Mutational analysis of a minibinder against a RelE/ParE family toxin

The target was a bacterial RelE/ParE family toxin of a type II toxin-antitoxin system.

Target sequence: MKVTLHPAAEQDVHEAAAFYEREGSPIVAARFVAEFKRLAALLLEHPDIGSPRSNGQRGFAMSVFPYTVVYRVIADEVRILVVKHDSKRPGFGGRRA

Starting binder sequence: MRIIEAYIEKIDEDNVEAVVEYEDENGNPQRKSRVFPKKDYPDDKAYIKAWTALAQLKKEVLQ

Predicted structure:
């Protein structure tokens, strides 16, 4: 089992970290990135814990930050497609593969 | 150089690996990786370290 990060999702994480650095502090931004990395590890160990969504995708909400990780399980791969703030529309990033 | 794929892999119950597969300047497939034994990195630190190493390996490939 492996986990990959879609390039657009990598940009999502970078943009979120930049937001928290700007509006909070470097400490808050680092915490966001660490929490994302921990969530990615959890999904690799337990790929079925996310809530099913349309198009075979799953969503899993971060516990500390108001962000949801959208991912897909394809054979032996967890592919993280979207890392979005919960205020974004439900279909944000839905065409990412 | 061109990255083909970058990922974190659970090799077995005790080992996590960060992997970058890439194409060198001659078009030949190449692989860089680092293994993180869970015994050396408690509290899920093996996964966090592997993710960090993945970013570093990608930078090394792209120089």

All structures and effects on binding described here were computational predictions, and none was measured.

1. Y7F removed the hydroxyl from Tyr7, which lay in the binder's first strand against target Lys2. Predicted affinity was similar to that of the starting design, which remained the current lead. The mutant could not be placed reliably on the target, so the hydroxyl's role stayed uncertain.

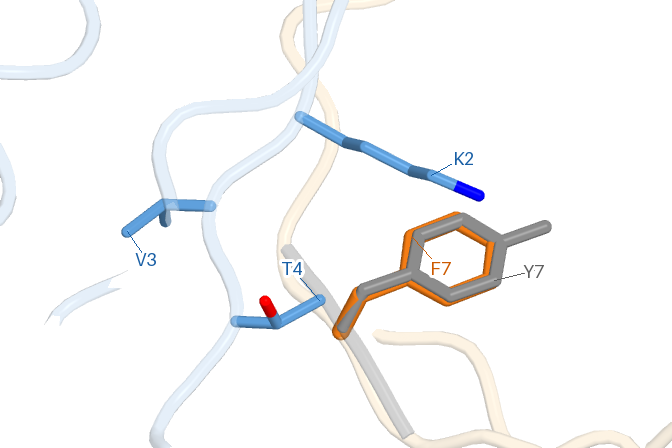
Y7F near target Lys2, Val3 and Thr4, with the old side chain gray, the new one orange and target residues blue. Only one of the repeated predictions is pictured each time, with dashes for its possible hydrogen bonds; the discussion ignores those that don't recur across predictions.

2. Y7I replaced the same ring beside target Lys2 with a branched aliphatic side chain. In predicted binding, the mutant was inferior to the current lead and was dropped. Its pose was uncertain, but comparison with Y7F suggested a preference for an aromatic ring.

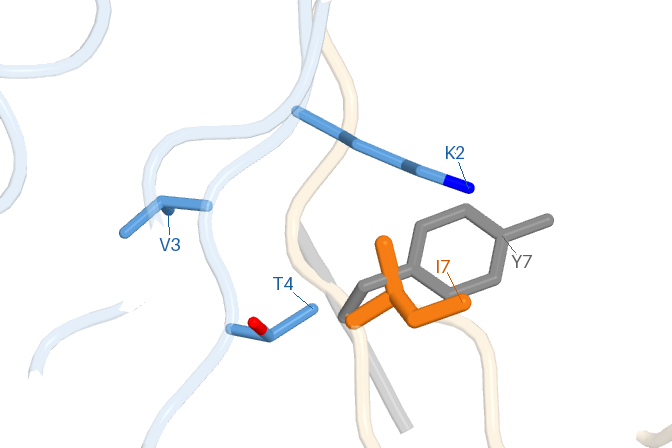
Y7I beside target Lys2, Val3 and Thr4.

3. I48M altered a residue of the binder's helix that rested on target Lys37. The mutant was predicted to be a far stronger binder and became the current lead. Met48 reached target Ala34 as well as Lys37, while binder Asp44 gained a salt bridge to target Arg38 and binder Tyr47 lost contact with target Leu44. The longer, unbranched side chain probably fitted the target helix better.

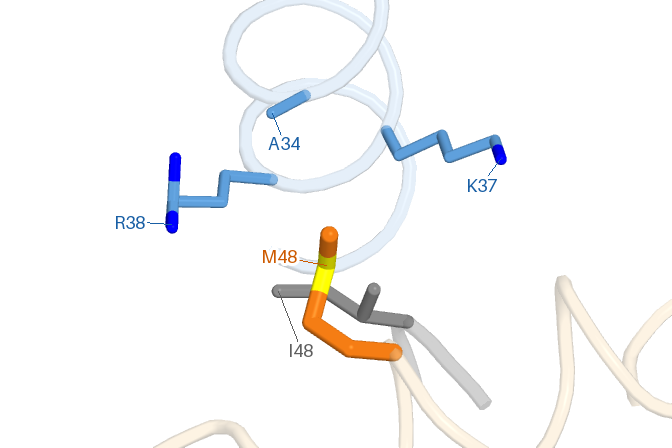
I48M with target Ala34, Lys37 and Arg38.

4. E5D shortened binder Glu5, a first-strand residue that paired with target Lys2 and lay near the like-charged target Glu77. The mutation impaired predicted binding and was not kept. Asp5 retained the salt bridge without the close approach to Glu77, and binder Tyr47 regained target Leu44, so the contacts did not explain the loss.

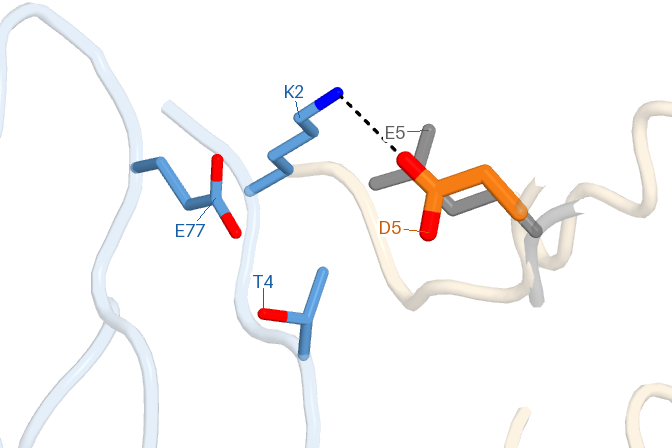
E5D with target Lys2, Thr4 and Glu77.

5. K10E reversed the charge of binder Lys10, a first-strand residue that shared a backbone hydrogen bond with target Met1, touched target Leu44 and formed a salt bridge with target Glu45. Predicted binding deteriorated sharply relative to the current lead. No dependable pose emerged, plausibly because attraction to Glu45 had become repulsion.

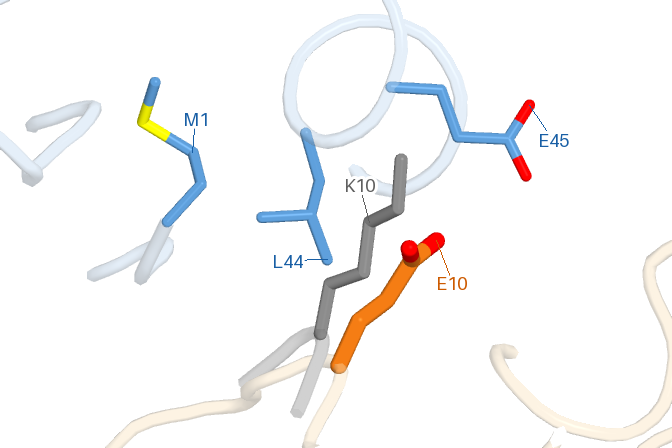
K10E with target Met1, Leu44 and Glu45.

6. W51Y changed Trp51 of the binder's helix, which contacted target Leu5, Lys37 and Ala40 and hydrogen-bonded to the Lys37 backbone. Computed affinity was far lower than that of the current lead. The complex was poorly defined, but tyrosine may have brought a polar hydroxyl into a largely nonpolar site.

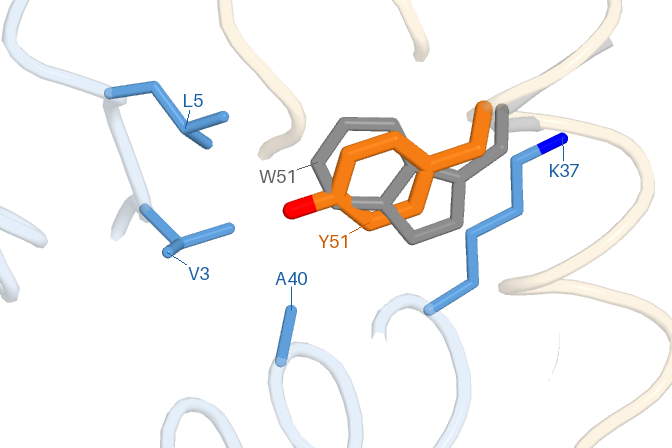
W51Y among target Val3, Leu5, Lys37 and Ala40.

7. Y7M, I8Q, K38R and D44A were combined. Binder Tyr7 had touched target Lys2 and Thr4, and binder Ile8 had met target Val3 through packing and a backbone hydrogen bond. Binder loop residues Lys38 and Asp44 had paired with target Glu45 and Arg38, respectively. In modelled binding, the mutant was far inferior to the current lead. Its placement was unreliable, and no single mutation could be blamed.

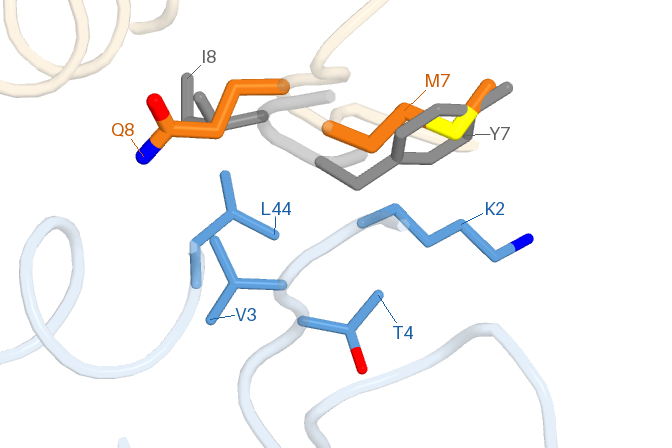
I8Q and Y7M with target Lys2, Val3, Thr4 and Leu44.

8. E5R, K39S, D44I and M48I were introduced together. Binder Glu5 and Asp44 had formed salt bridges with target Lys2 and Arg38, binder Met48 had touched target Ala34 and Lys37, and binder Lys39 had made no consistent contact. The mutant was predicted to be a much weaker binder than the current lead. Its contacts were unresolved, although losing both acids and reverting Met48 could each have contributed.

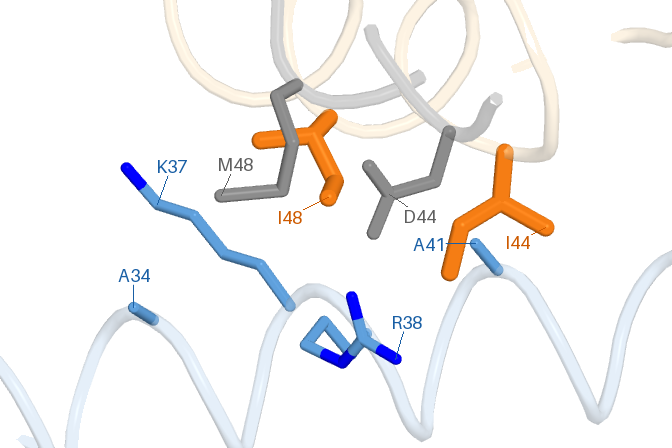
M48I and D44I with target Ala34, Lys37, Arg38 and Ala41.

9. Y7D put a short acid in place of the binder ring lying against target Lys2 and Thr4. It severely impaired predicted binding relative to the current lead. No trustworthy pose resulted, and a charge complementary to Lys2 apparently could not replace aromatic packing.

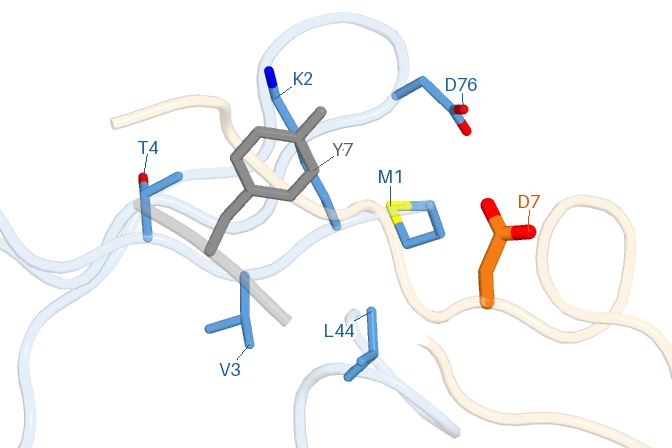
Y7D overlaid on the earlier design's pose, with target residues including Lys2, Thr4 and Asp76.

10. I8F enlarged binder Ile8, the first-strand partner of target Val3. Compared with the current lead, modelled binding deteriorated greatly. The new geometry was uncertain, but the ring may have been too bulky to let the binder and target strands pair.

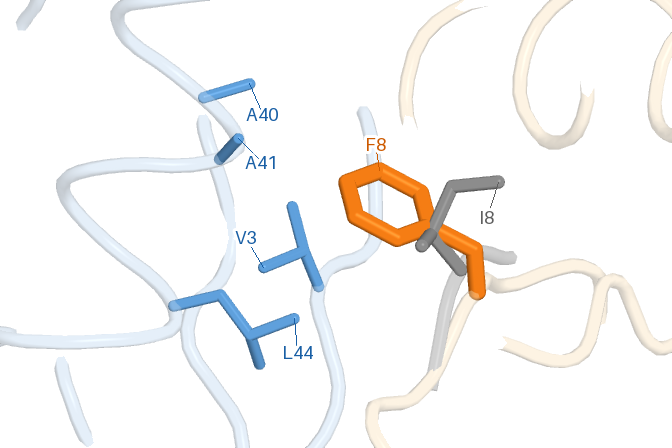
I8F with target Val3, Ala40, Ala41 and Leu44.

11. E5W, A6L, K38L and K58T were combined. Binder Glu5, Lys38 and the helical Lys58 had formed salt bridges with target Lys2, Glu45 and Glu10, respectively, while binder Ala6 had only grazed target Thr4. Expected affinity fell far below that of the current lead. No clear pose was obtained, and lost charge pairing or crowding along the strand might have been responsible.

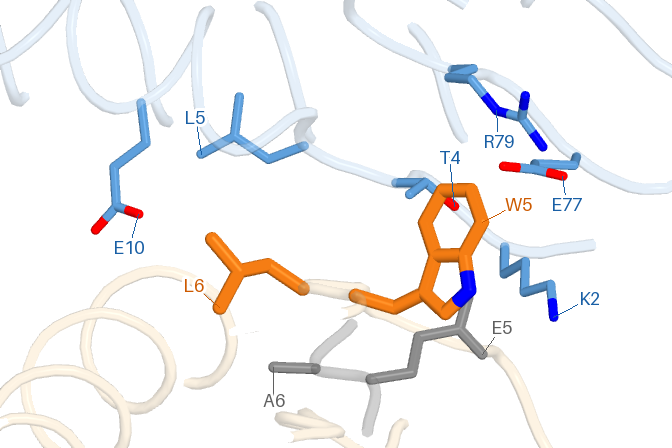
E5W and A6L with target Lys2, Thr4, Leu5, Glu10, Glu77 and Arg79.

12. K45E reversed the charge of binder Lys45, a helix residue without a stable target contact. In predicted binding, the mutant was superior to the current lead and replaced it. The binder's new Glu45 formed a salt bridge with target Arg38, probably reinforcing the attraction supplied by neighboring binder Asp44.

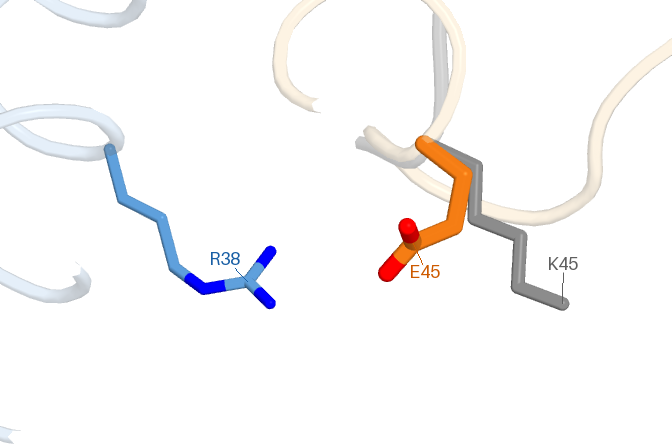
K45E with target Arg38.

13. E5P, Y7R, E9Q and D44L were made together. Binder Glu5, Tyr7 and Glu9 had all contacted target Lys2, with Tyr7 also reaching target Thr4, and binder Asp44 had paired with target Arg38. The mutant was modelled as a far weaker binder than the current lead. It lacked a reliable pose, possibly because proline disturbed the strand or the added net positive charge opposed these basic target residues.

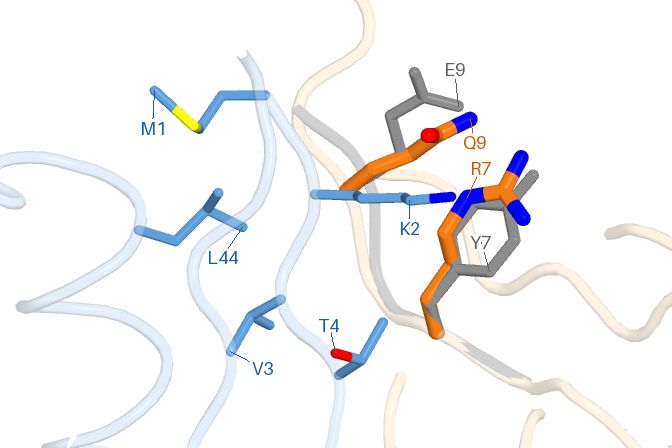
Y7R and E9Q overlaid on the earlier design's pose, with target Met1, Lys2, Val3, Thr4 and Leu44.

14. E5R, K10I, W51Q and K58Q replaced the binder's salt-bridge partners for target Lys2, Glu45 and Glu10, along with the ring against target Leu5, Lys37 and Ala40. Together they greatly impaired computed binding relative to the current lead. The arrangement was undetermined, so the likely costs in charge pairing and packing could not be separated.

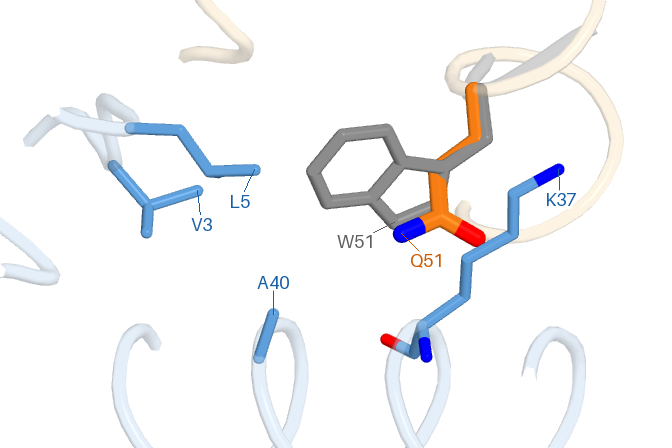
W51Q overlaid on the earlier design's pose, with target Val3, Leu5, Lys37 and Ala40.

15. E5K, E25D, D44L and K59A were combined. Binder Glu5 and Asp44 had paired with target Lys2 and Arg38, whereas binder Glu25, in a loop, and Lys59, in the helix, had no persistent contacts. Predicted binding deteriorated steeply from that of the current lead. Although the pose was doubtful, loss of the interfacial acids seemed the likeliest cause.

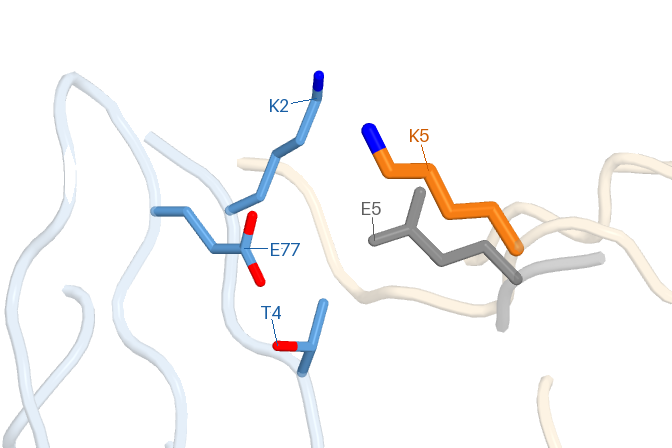
E5K with target Lys2, Thr4 and Glu77.

16. Q30H, D44Y, M48L and W51M were introduced together. Gln30, in the binder's third strand, had no regular target contact. Binder Asp44 had paired with target Arg38, Met48 had covered target Ala34, Lys37 and Arg38, and Trp51 had met target Leu5, Lys37 and Ala40. Predicted affinity was much lower than that of the current lead. New contacts could not be assigned, but changing these neighbors at once may have spoiled the fit to the target helix.

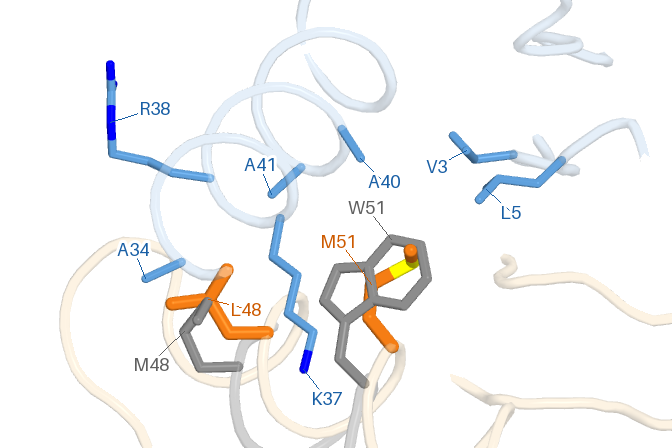
W51M and M48L with target residues including Leu5, Ala34, Lys37, Arg38 and Ala40.

17. K39S, W51F, T52D and K59S were combined. Of these binder residues, only Trp51 had consistently engaged the target in the current lead, at Leu5, Lys37 and Ala40. In predicted binding the mutant was superior, and it became the current lead. Phe51 still touched target Lys37 and Ala40 but lost Leu5 and the backbone hydrogen bond. Asp52 formed a salt bridge with target Lys37, and neither serine made a lasting contact. The new charge pair may have offset the smaller ring, although no mutation was tested alone.

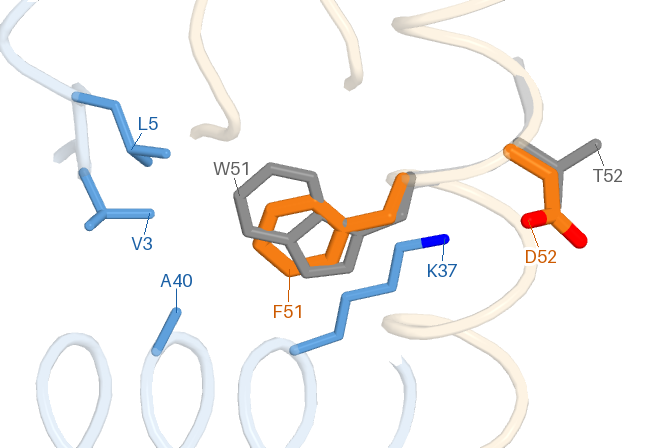
W51F and T52D with target Val3, Leu5, Lys37 and Ala40.

The best design carried K39S, K45E, I48M, W51F, T52D and K59S. It had a confidently modelled interface and was predicted to bind far better than the starting design.

Final binder sequence: MRIIEAYIEKIDEDNVEAVVEYEDENGNPQRKSRVFPKSDYPDDEAYMKAFDALAQLKSEVLQ

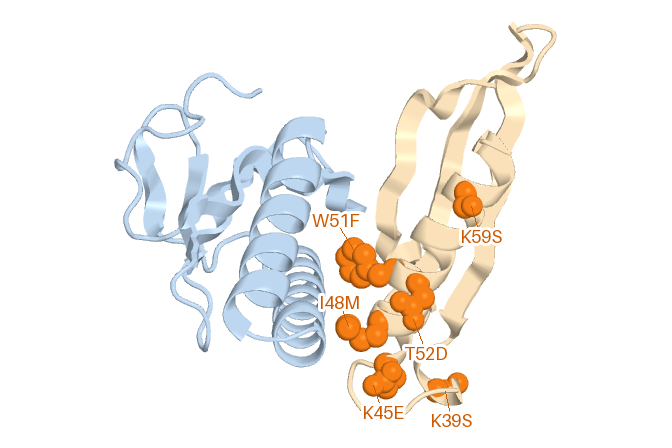
The final complex, with the target pale blue, the binder pale orange and side chains that differ from the start as orange spheres.

Overall, the predictions favored a binder strand paired with the target's N-terminus through the backbones of binder residues 8 and 10. Along that strand they preferred glutamate at position 5 and an aromatic ring at 7, both against target Lys2, isoleucine at 8 against target Val3, and lysine at 10 beside target Glu45. Shortening the acid, removing the ring, enlarging Ile8 to phenylalanine or reversing the charge of Lys10 each weakened predicted binding.

On the binder's helix, they favored methionine over isoleucine at 48, and tryptophan or, with accompanying mutations, phenylalanine at 51, where tyrosine fared poorly. Acids facing target Lys37 and Arg38 appeared to suit binder positions 44, 45 and 52, although only K45E was tested alone and its salt bridge was not among the final contacts. Binder Lys38 and Tyr47 engaged target Glu45, and binder Lys58 paired with target Glu10, but their individual contributions were untested. Every mutant that removed or reversed a salt-bridging charge fared far worse, usually alongside other mutations, so the predictions favored keeping these complementary charges around the nonpolar contacts.